# An antibody Fv against a DUF1878 family protein

The starting design is an antibody Fv that sits across several helices of a DUF1878 family protein from Bacillota, reaching into the loops beside them.

Target sequence: MMFKQDYIIRQIESLSSLLAKLLFNKDSTTYDLPSQEAYGQSDLLYKQLEALLAEGKINEAEDTLFKELDGGNLRYFELALDFYGKLNGFDDQYLAAHNYSREEIEEGLKAIAERFGLPL

Starting design: VH: QVQLVQSGAEVKKPGASVKVSCKASGYTFLYYYMHWVRQAPGQGLEWIGYILPRIGYTYYNQKFKNRVTMTRDTSTSTAYMELSRLRSEDTAVYYCARFVFTQKPSTESEDIWGQGTTLTVSS VL: DIQMTQSPSSLSASVGDRVTITCKASQSIDFRGNSFLNWYQQKPGKAPKLLIYAASNLHSGVPSRFSGSGSGTDFTLTISPVQAEDFATYYCQQNSQRSITFGAGTKLELK

Predicted starting complex, target first:
């Protein structure tokens, strides 16, 4: 029985998609890397988070995101949308096995929006 | 080089309006919030509000909410602040600024202030 | 809005002294274990210059004689040893919310 889980998944998707469309005129929450020679700090953070998530280190990745984001630079908001979009693609059993939860995705998105001074 | 260049000094009478410009160069204007701060003679710093250039979203200090309007022109990378119904206590230097909101030391992270625009309001 | 109470309003010091400036927030300005408190230096006729961000991190090019500490509601800027170029006005600023608030300032004067 996954009614509550499906509802929260859809809430997260709706919020993320609205923010992606509003702020970046995008239909998805993806973060687009430039060519390697054009990497800035947010692009390096993306690569670091990608590596941490590939190792299943969800909490460490989230802590790293919050520690390193720049709340005055929308590239980091774009990165955060991509990050939480990826987390929302994991099932609840995988999240729980890595000491994380679906509810923490929604809370994380709200916390990021708050840090950027955006109403949710 | 990254810089914010503001319009020149203004002298106004009470009841008038003023519009200050802030031209950004050397960075991606759309990605960064633009803040406005003022400082009356001999006084401290007072935050007025911000604009997000990408979508024109604004948020104002409640004190100024009914008298301030912030706009931008994305084609010229220029932010504007208009203050209406001026009073003598609006006499101040007005700054635009790009603030850093990070917790990690970085050589890319830079707090940038305009040179300031002096507004004098007198009858 | 979060009010920032800065003290003292002014102080006198000699070159070589250790000085401490405090800033108190009306409520916690922490976010996920990190404090969103900046320190600025301002000299007459100049725009403010960032010294410390996130309570304790030195901004690029700021000498190590400047240090910041604190969390929650209580924050401290320390200058040790004071140099001739440090005589200026210092402001704390919170940036934990949509609204930004500055302290009233502390003027550091040569004794």
């Amino acid at each position: 029985m996954m009614f509550k889980q499906d509802y929260i998944i859809r809430q997260i998707e709706s919020l993320s998609s609205l923010l992606a469309k509003l702020l970046f005129n995008k239909d998805s929450t993806t973060y687009d890397l430039p060519s390697q020679e054009a990497y800035g700090q947010s692009d390096l953070l993306y690569k670091q988070l990608e590596a941490l998530l590939a190792e299943g280190k969800i909490n460490e990745a989230e802590d790293t995101l919050f520690k390193e984001l720049d709340g005055g630079n929308l590239r980091y908001f774009e990165l955060a949308l991509d990050f939480y979009g990826k987390l929302n693609g994991f099932d609840d059993q995988y999240l729980a096995a890595h000491n994380y939860s679906r509810e923490e995705i929604e809370e994380g998105l709200k916390a990021i929006a708050e840090r950027f001074g955006l109403p949710l | 080089q990254v810089q914010l260049v503001q319009s020149g000094a203004e002298v106004k009478k009470p009841g008038a309006s003023v519009k200050v410009s802030c031209k950004a160069s050397g960075y991606t204007f759309l990605y960064y919030y633009m803040h406005w701060v003022r400082q009356a003679p001999g006084q401290g710093l007072e935050w007025i509000g911000y604009i997000l250039p990408r979508i024109g979203y604004t948020y104002y200090n409640q004190k100024f909410k009914n008298r301030v309007t912030m706009t931008r022109d994305t084609s010229t990378s220029t932010a504007y602040m208009e203050l209406s119904r001026l009073r003598s206590e609006d006499t101040a230097v007005y700054y635009c600024a790009r603030f850093v909101f990070t917790q990690k030391p970085s050589t890319e992270s830079e707090d940038i202030w305009g040179q300031g625009t002096t507004l004098t309001v007198s009858s | 809005d979060i009010q920032m109470t800065q003290s003292p309003s002014s102080l006198s010091a000699s070159v070589g002294d250790r000085v401490t400036i405090t800033c108190k927030a009306s409520q916690s300005i922490d976010f996920r274990g990190n404090s969103f408190l900046n320190w600025y230096q301002q000299k007459p006729g100049k725009a403010p210059k960032l010294l410390i961000y996130a309570a304790s991190n030195l901004h690029s090019g700021v000498p190590s004689r400047f240090s910041g500490s604190g969390s929650g509601t209580d924050f401290t800027l320390t200058i040790s040893p004071v140099q001739a170029e440090d005589f200026a006005t210092y402001y704390c600023q919170q940036n934990s919310q949509r609204s930004i608030t500055f302290g009233a300032g502390t003027k550091l004067e040569l004794k």

All structures and outcomes here are a model's predictions, untested by experiment. Numbering is sequential along each chain; binder residues carry VH or VL, and all others are the target's.

At the centre, VH Tyr31, VH Tyr32, VH Tyr33, VH Phe101 and VH Thr102 hydrogen-bond along the target stretch from Leu69 to Leu74, mostly to its backbone. The second VH loop meets Leu23 and Leu74, while VH Glu108 reaches Gly40 and Gln41. VL Phe31 rests against Phe66, Ala111 and Arg115, and salt bridges join VL Arg32 to Glu62 and VH Lys104 to Glu68.

## 1. VH Tyr33Met + VH Gln103Tyr

What happens when VH Tyr33Met + VH Gln103Tyr removes one aromatic ring and adds another? Predicted binding is far weaker than at the start. VH Tyr33 originally lies against Gly72 and Phe116, and VH Gln103 hydrogen-bonds to the Phe66 backbone. The model cannot place this mutant reliably, so its contacts are unknown, and the pair alone cannot show which replacement matters.

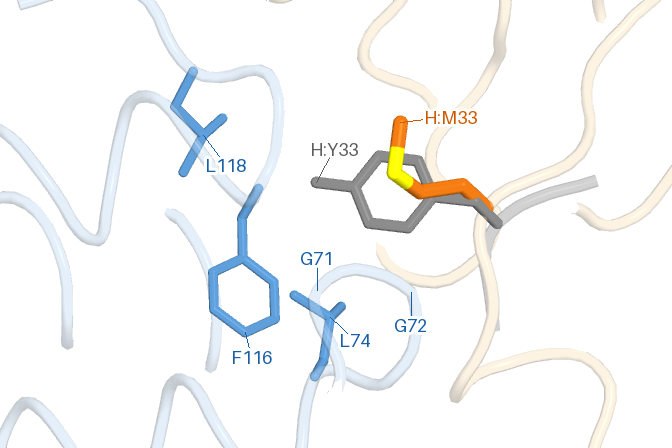
VH Tyr33Met, with the old side chain gray, the new one orange, and target residues including Gly72 and Phe116 blue. Here and below, any dashes link polar atoms that lie close in one sampled model; a bond that most other predictions lack is treated as absent in the text.

## 2. VH Thr102Met

How does the longer, less polar side chain of VH Thr102Met fare? The modelled interaction gets weaker. Both threonine and methionine touch Asp70, but only threonine hydrogen-bonds to the Leu69 backbone. This target loop probably needs a polar partner, and methionine has no hydroxyl to offer.

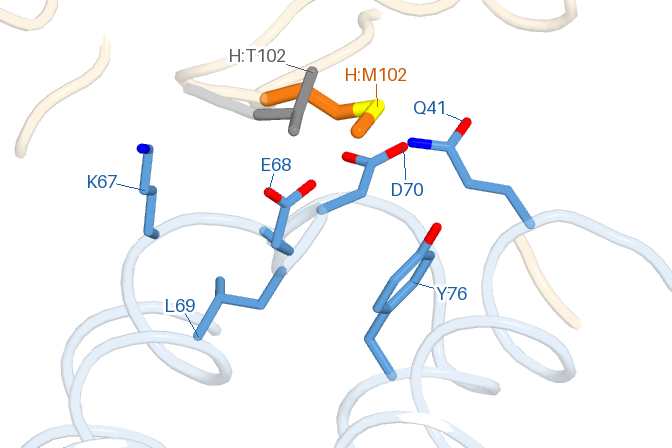
VH Thr102Met beside target Glu68, Leu69 and Asp70.

## 3. VH Leu30Asn + VH Thr102Tyr

What if the hydroxyl comes on a ring, as in VH Leu30Asn + VH Thr102Tyr? By the model, this mutant is much less likely to bind, and no dependable arrangement emerges. In the running best, VH Leu30 only grazes Leu74, whereas VH Thr102 sits close against the target backbone. Crowding by tyrosine is plausible, although the two replacements are not separated.

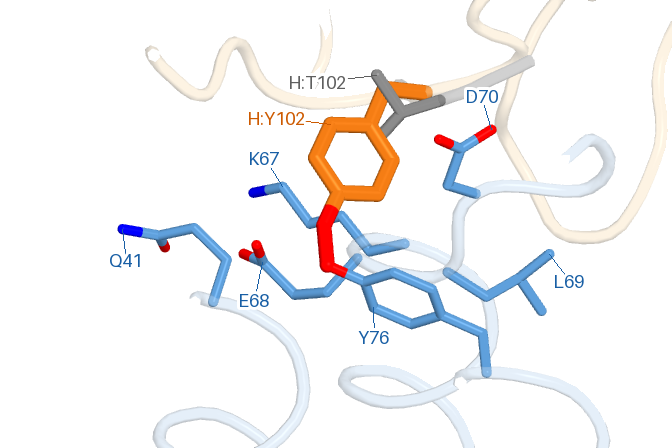
VH Thr102Tyr with target Leu69, Asp70 and Tyr76.

## 4. VH Tyr33Met

What does VH Tyr33Met do by itself? Predicted binding is sharply reduced, and the Fv's placement again becomes uncertain. Tyrosine lays its ring against Gly72 and Phe116 and bonds to the Phe116 backbone, a combination that flexible methionine presumably cannot reproduce. This replacement alone is enough for a large loss like that of the first mutant.

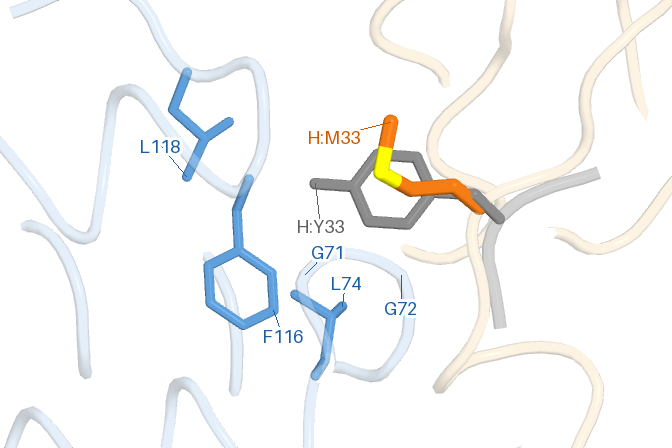
VH Tyr33Met among target Gly72, Leu74 and Phe116.

## 5. VH Gln103Thr

Does shortening a polar side chain with VH Gln103Thr make a difference? Predicted binding is stronger, and this mutant becomes the running best. Glutamine bonds to the backbone of Phe66, while threonine bonds to that of neighbouring Lys67. A compact side chain may fit more comfortably at this helix end, with less flexibility to lose on contact.

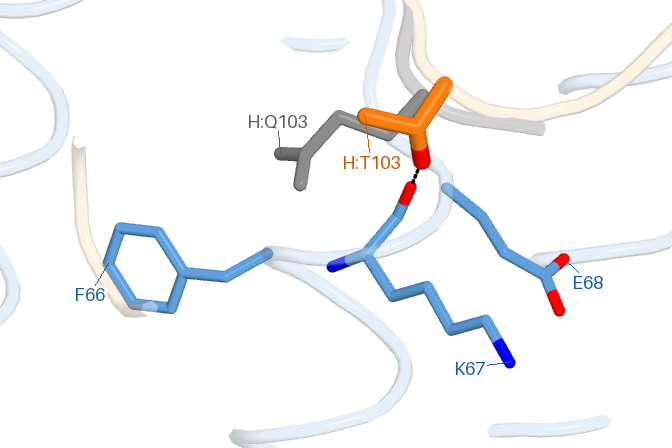
VH Gln103Thr beside target Phe66, Lys67 and Glu68.

## 6. VH Tyr32Ser + VH Tyr33Leu + VL Phe31Lys

What follows when VH Tyr32Ser + VH Tyr33Leu + VL Phe31Lys exchanges three aromatic residues at once? The modelled interaction gets far weaker. The original rings cover Asn73, Gly72, Phe116 and the patch around Phe66 and Arg115. Lost packing may contribute, as may a positive lysine near Arg115, but the mutant's structure is too uncertain to tell.

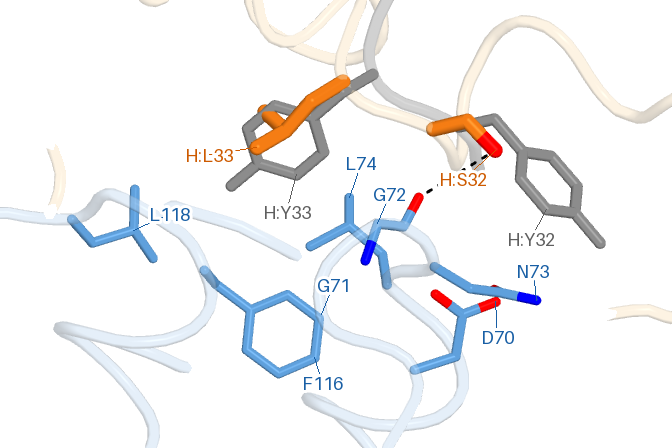
VH Tyr32Ser + VH Tyr33Leu with target Gly72, Asn73 and Phe116.

## 7. VH Arg54Thr + VL Phe31Ser

How do the small hydroxyl-bearing side chains of VH Arg54Thr + VL Phe31Ser compare? Predicted binding is reduced. VH Arg54 bonds to the Leu23 backbone and leans on Leu74, but threonine scarcely reaches either. VL Ser31 makes no lasting contact where phenylalanine covers Phe66 and Arg115. Elsewhere, hydrogen bonds from VH Thr102 to Glu68 and VL Arg98 to Gly117 disappear. Either new side chain may simply be too short.

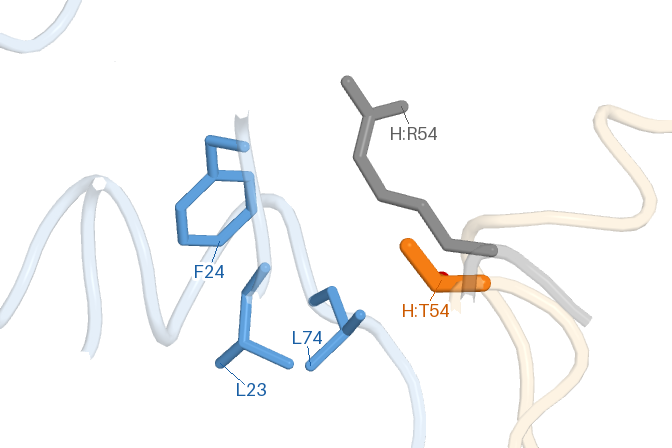
VH Arg54Thr near target Leu23, Phe24 and Leu74.

## 8. VH Arg54Ile + VH Ser106Gly + VL Ser96Val

Where does VH Arg54Ile + VH Ser106Gly + VL Ser96Val take the design? The model rates it more likely to bind, so all three replacements join VH Gln103Thr in the running best.

VH Ile54 trades arginine's contacts with Leu23 and Leu74 for packing against Phe24, a natural hydrophobic partner. VH Gly106, like the serine, only brushes Gln41, while VL Val96 turns a glancing contact with Arg115 into a hydrogen bond through its own backbone. VH Tyr31 also picks up Phe24 and Glu78, although bonds to Gly117 are lost. No single replacement can take the credit.

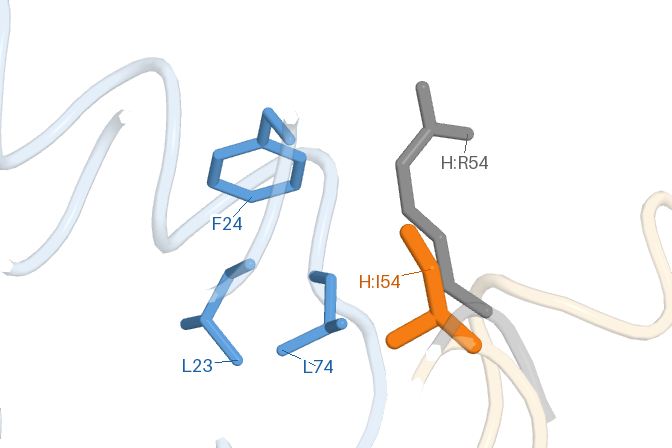
VH Arg54Ile near target Leu23, Phe24 and Leu74.

## 9. VH Leu30Thr + VH Tyr31Asn

What comes of making two neighbours smaller with VH Leu30Thr + VH Tyr31Asn? Predicted binding is improved, and both are carried into the running best. VH Thr30, like leucine, hardly meets Leu74. VH Asn31 keeps the backbone-to-backbone bond with Leu74 but gives up tyrosine's broad packing and its bond to Glu78.

Those local changes do not explain the gain. The loops may settle differently: VH Ile54 now rests on Leu74 and VH Lys104 bonds to the Lys67 backbone, though bonds to Gly71 lapse.

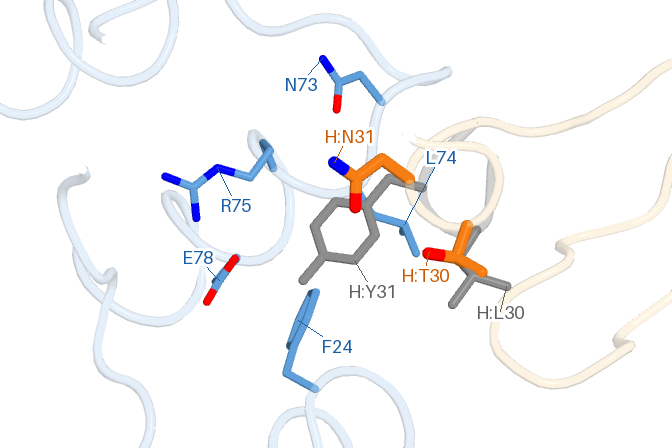
VH Leu30Thr + VH Tyr31Asn with target Phe24, Leu74, Arg75 and Glu78.

## 10. VH Tyr33Lys + VL Phe31Glu

How does the target receive the charges of VH Tyr33Lys + VL Phe31Glu? Predicted binding is much weaker. VL Glu31 forms a salt bridge with Arg115 in place of phenylalanine's packing. VH Lys33 only skims Gly72 and Phe116, without tyrosine's hydrogen bonds, and VH Phe101 loses its hold on Arg115. The new charge pair apparently cannot make up for the close fit of the rings.

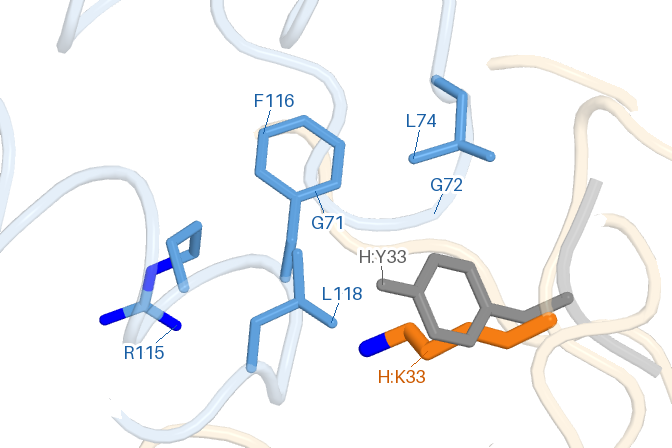
VH Tyr33Lys among target Gly72, Arg115 and Phe116.

## 11. VH Ile54Lys + VH Phe101Tyr + VH Glu108Asp

And VH Ile54Lys + VH Phe101Tyr + VH Glu108Asp, a new charge alongside two conservative replacements? This mutant is less likely to bind, by the model. VH Lys54 keeps Leu74 and adds Leu23, but brings a charge to hydrophobic neighbours. VH Tyr101 gains a backbone bond with Gly71 while losing Asp70, and the shorter VH Asp108 holds Gln41 but no longer meets Gly40. With contacts also shifting both ways elsewhere, the cause remains open.

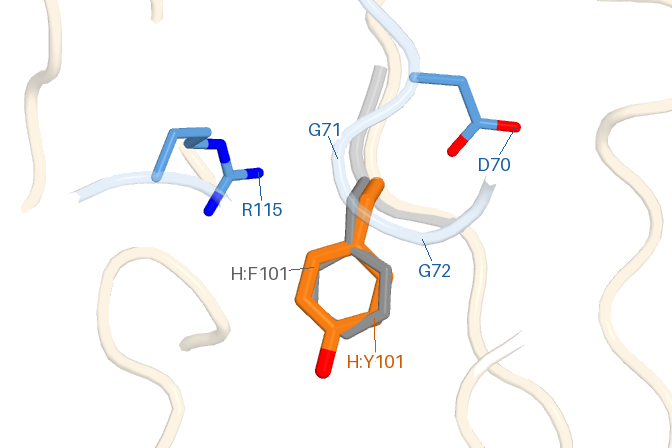
VH Phe101Tyr beside target Asp70, Gly71, Gly72 and Arg115.

## 12. VH Tyr33Leu + VH Thr102Gln + VL Arg32Asp

What should we expect from VH Tyr33Leu + VH Thr102Gln + VL Arg32Asp, which includes a charge reversal? Predicted binding is greatly reduced, with no trustworthy model of the complex. The mutant removes the ring against Phe116, the threonine bonded to Glu68 and Leu69, and the arginine paired with Glu62. Aspartate could repel Glu62, but its share of the loss is unknown.

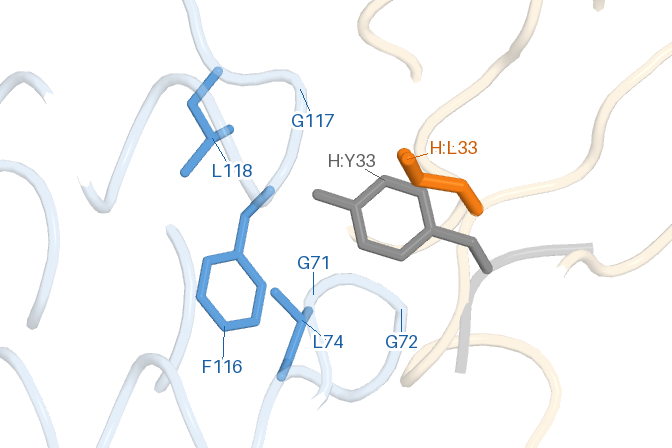
VH Tyr33Leu among target Gly72, Leu74 and Phe116.

## 13. VH Leu52Phe + VH Phe101His

Which way does VH Leu52Phe + VH Phe101His move things? The modelled interaction gets much weaker. VH Phe52 touches Leu74 just as leucine does. VH His101 stays against Gly71 and Gly72 and keeps its backbone bond to Arg115, but loses Asp70 and the packing against Arg115. The backbone bond between VH Tyr33 and Gly72 also goes. Either the smaller, more polar histidine or the bulkier VH Phe52 could be unsettling the centre.

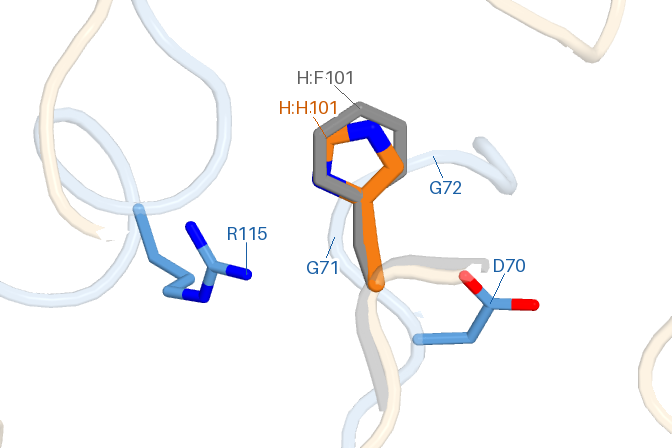
VH Phe101His beside target Asp70, Gly71, Gly72 and Arg115.

## 14. VH Tyr32Asn

What does VH Tyr32Asn do, right next to VH Asn31? By the model, binding becomes far less likely. Asparagine still touches Asn73 but lacks tyrosine's hydrogen bond to it. VH Ile54 also leaves Leu74, and VH Phe101 loses its bond to Asp70 and its packing against Arg115. This tyrosine seems to help position the surrounding loops, which would explain why similar replacements at adjacent positions differ so much.

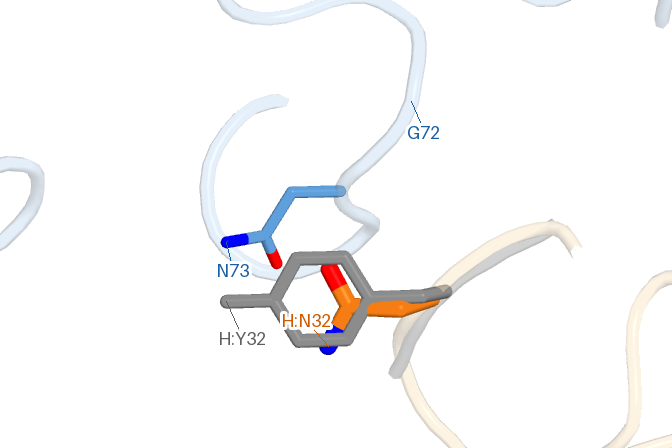
VH Tyr32Asn next to target Gly72 and Asn73.

## 15. VH Glu108Tyr

How does VH Glu108Tyr, a ring in place of an acid, turn out? Predicted binding is far weaker. Glutamate lies along Gly40 and Gln41 and hydrogen-bonds with the latter, whereas tyrosine makes only passing contact with Gln41. The bond between VH Tyr33 and Gly72 is lost too, suggesting that a poor fit here spreads to the centre.

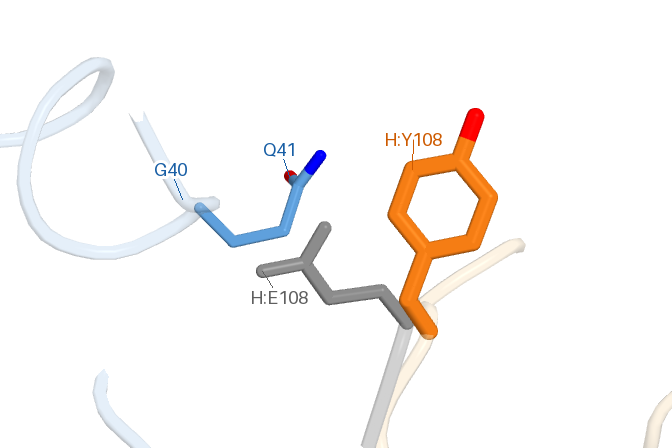
VH Glu108Tyr next to target Gly40 and Gln41.

## 16. VH Thr103Tyr

What is the effect of the larger side chain in VH Thr103Tyr? The modelled interaction weakens greatly. Tyrosine retains the bond to the Lys67 backbone and even adds packing there, so its own contacts do not account for this. However, VH Thr102 loses its bond to Glu68, and VH Lys104 and VH Glu108 loosen around Gln41. The ring may displace the rest of its loop.

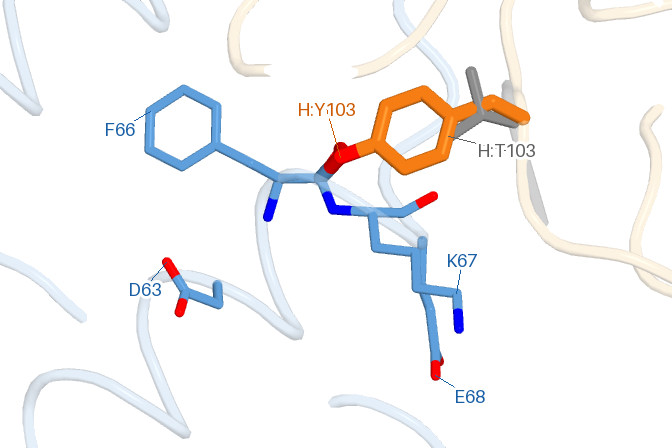
VH Thr103Tyr with target Asp63, Phe66, Lys67 and Glu68.

## What this target asks of a binder

The best design overall is mutant 9, whose predicted binding is far stronger than that of the start and whose interface is modelled with confidence. It carries VH Leu30Thr + VH Tyr31Asn + VH Arg54Ile + VH Gln103Thr + VH Ser106Gly + VL Ser96Val.

Final design: VH: QVQLVQSGAEVKKPGASVKVSCKASGYTFTNYYMHWVRQAPGQGLEWIGYILPIIGYTYYNQKFKNRVTMTRDTSTSTAYMELSRLRSEDTAVYYCARFVFTTKPGTESEDIWGQGTTLTVSS VL: DIQMTQSPSSLSASVGDRVTITCKASQSIDFRGNSFLNWYQQKPGKAPKLLIYAASNLHSGVPSRFSGSGSGTDFTLTISPVQAEDFATYYCQQNVQRSITFGAGTKLELK

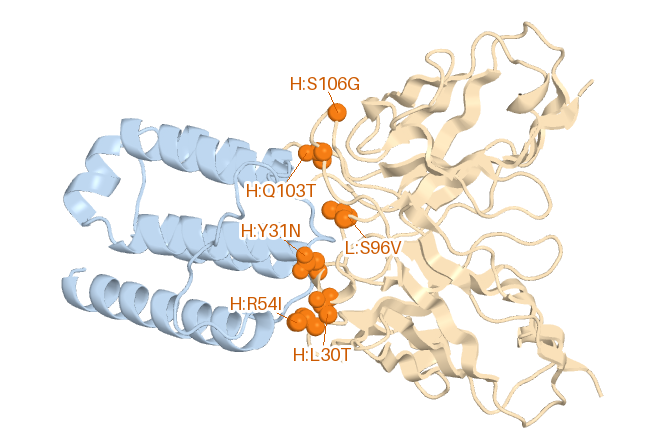
The whole final complex, with the target pale blue, the binder pale orange and side chains that differ from the start as orange spheres.

The predictions favor an aromatic centre over the target's Gly71 to Asn73 loop: VH Tyr32 and VH Tyr33, each supported by a single replacement, and probably VH Phe101. Along the backbone from Lys67 to Leu69 they favor small hydrogen-bonding side chains, VH Thr102 and VH Thr103, with VH Glu108 holding Gly40 and Gln41. VH Asn31 works through its backbone and appears to need no ring.

Less directly, the combined replacements point to aliphatic VH Leu52 and VH Ile54 against Leu74, aromatic VL Phe31 across Phe66 and Arg115, and positive VL Arg32 opposite Glu62. The predictions argue against exchanging the central rings for smaller, flexible or charged side chains, and against putting bulky ones at VH positions 102, 103 and 108, even where that adds a local contact.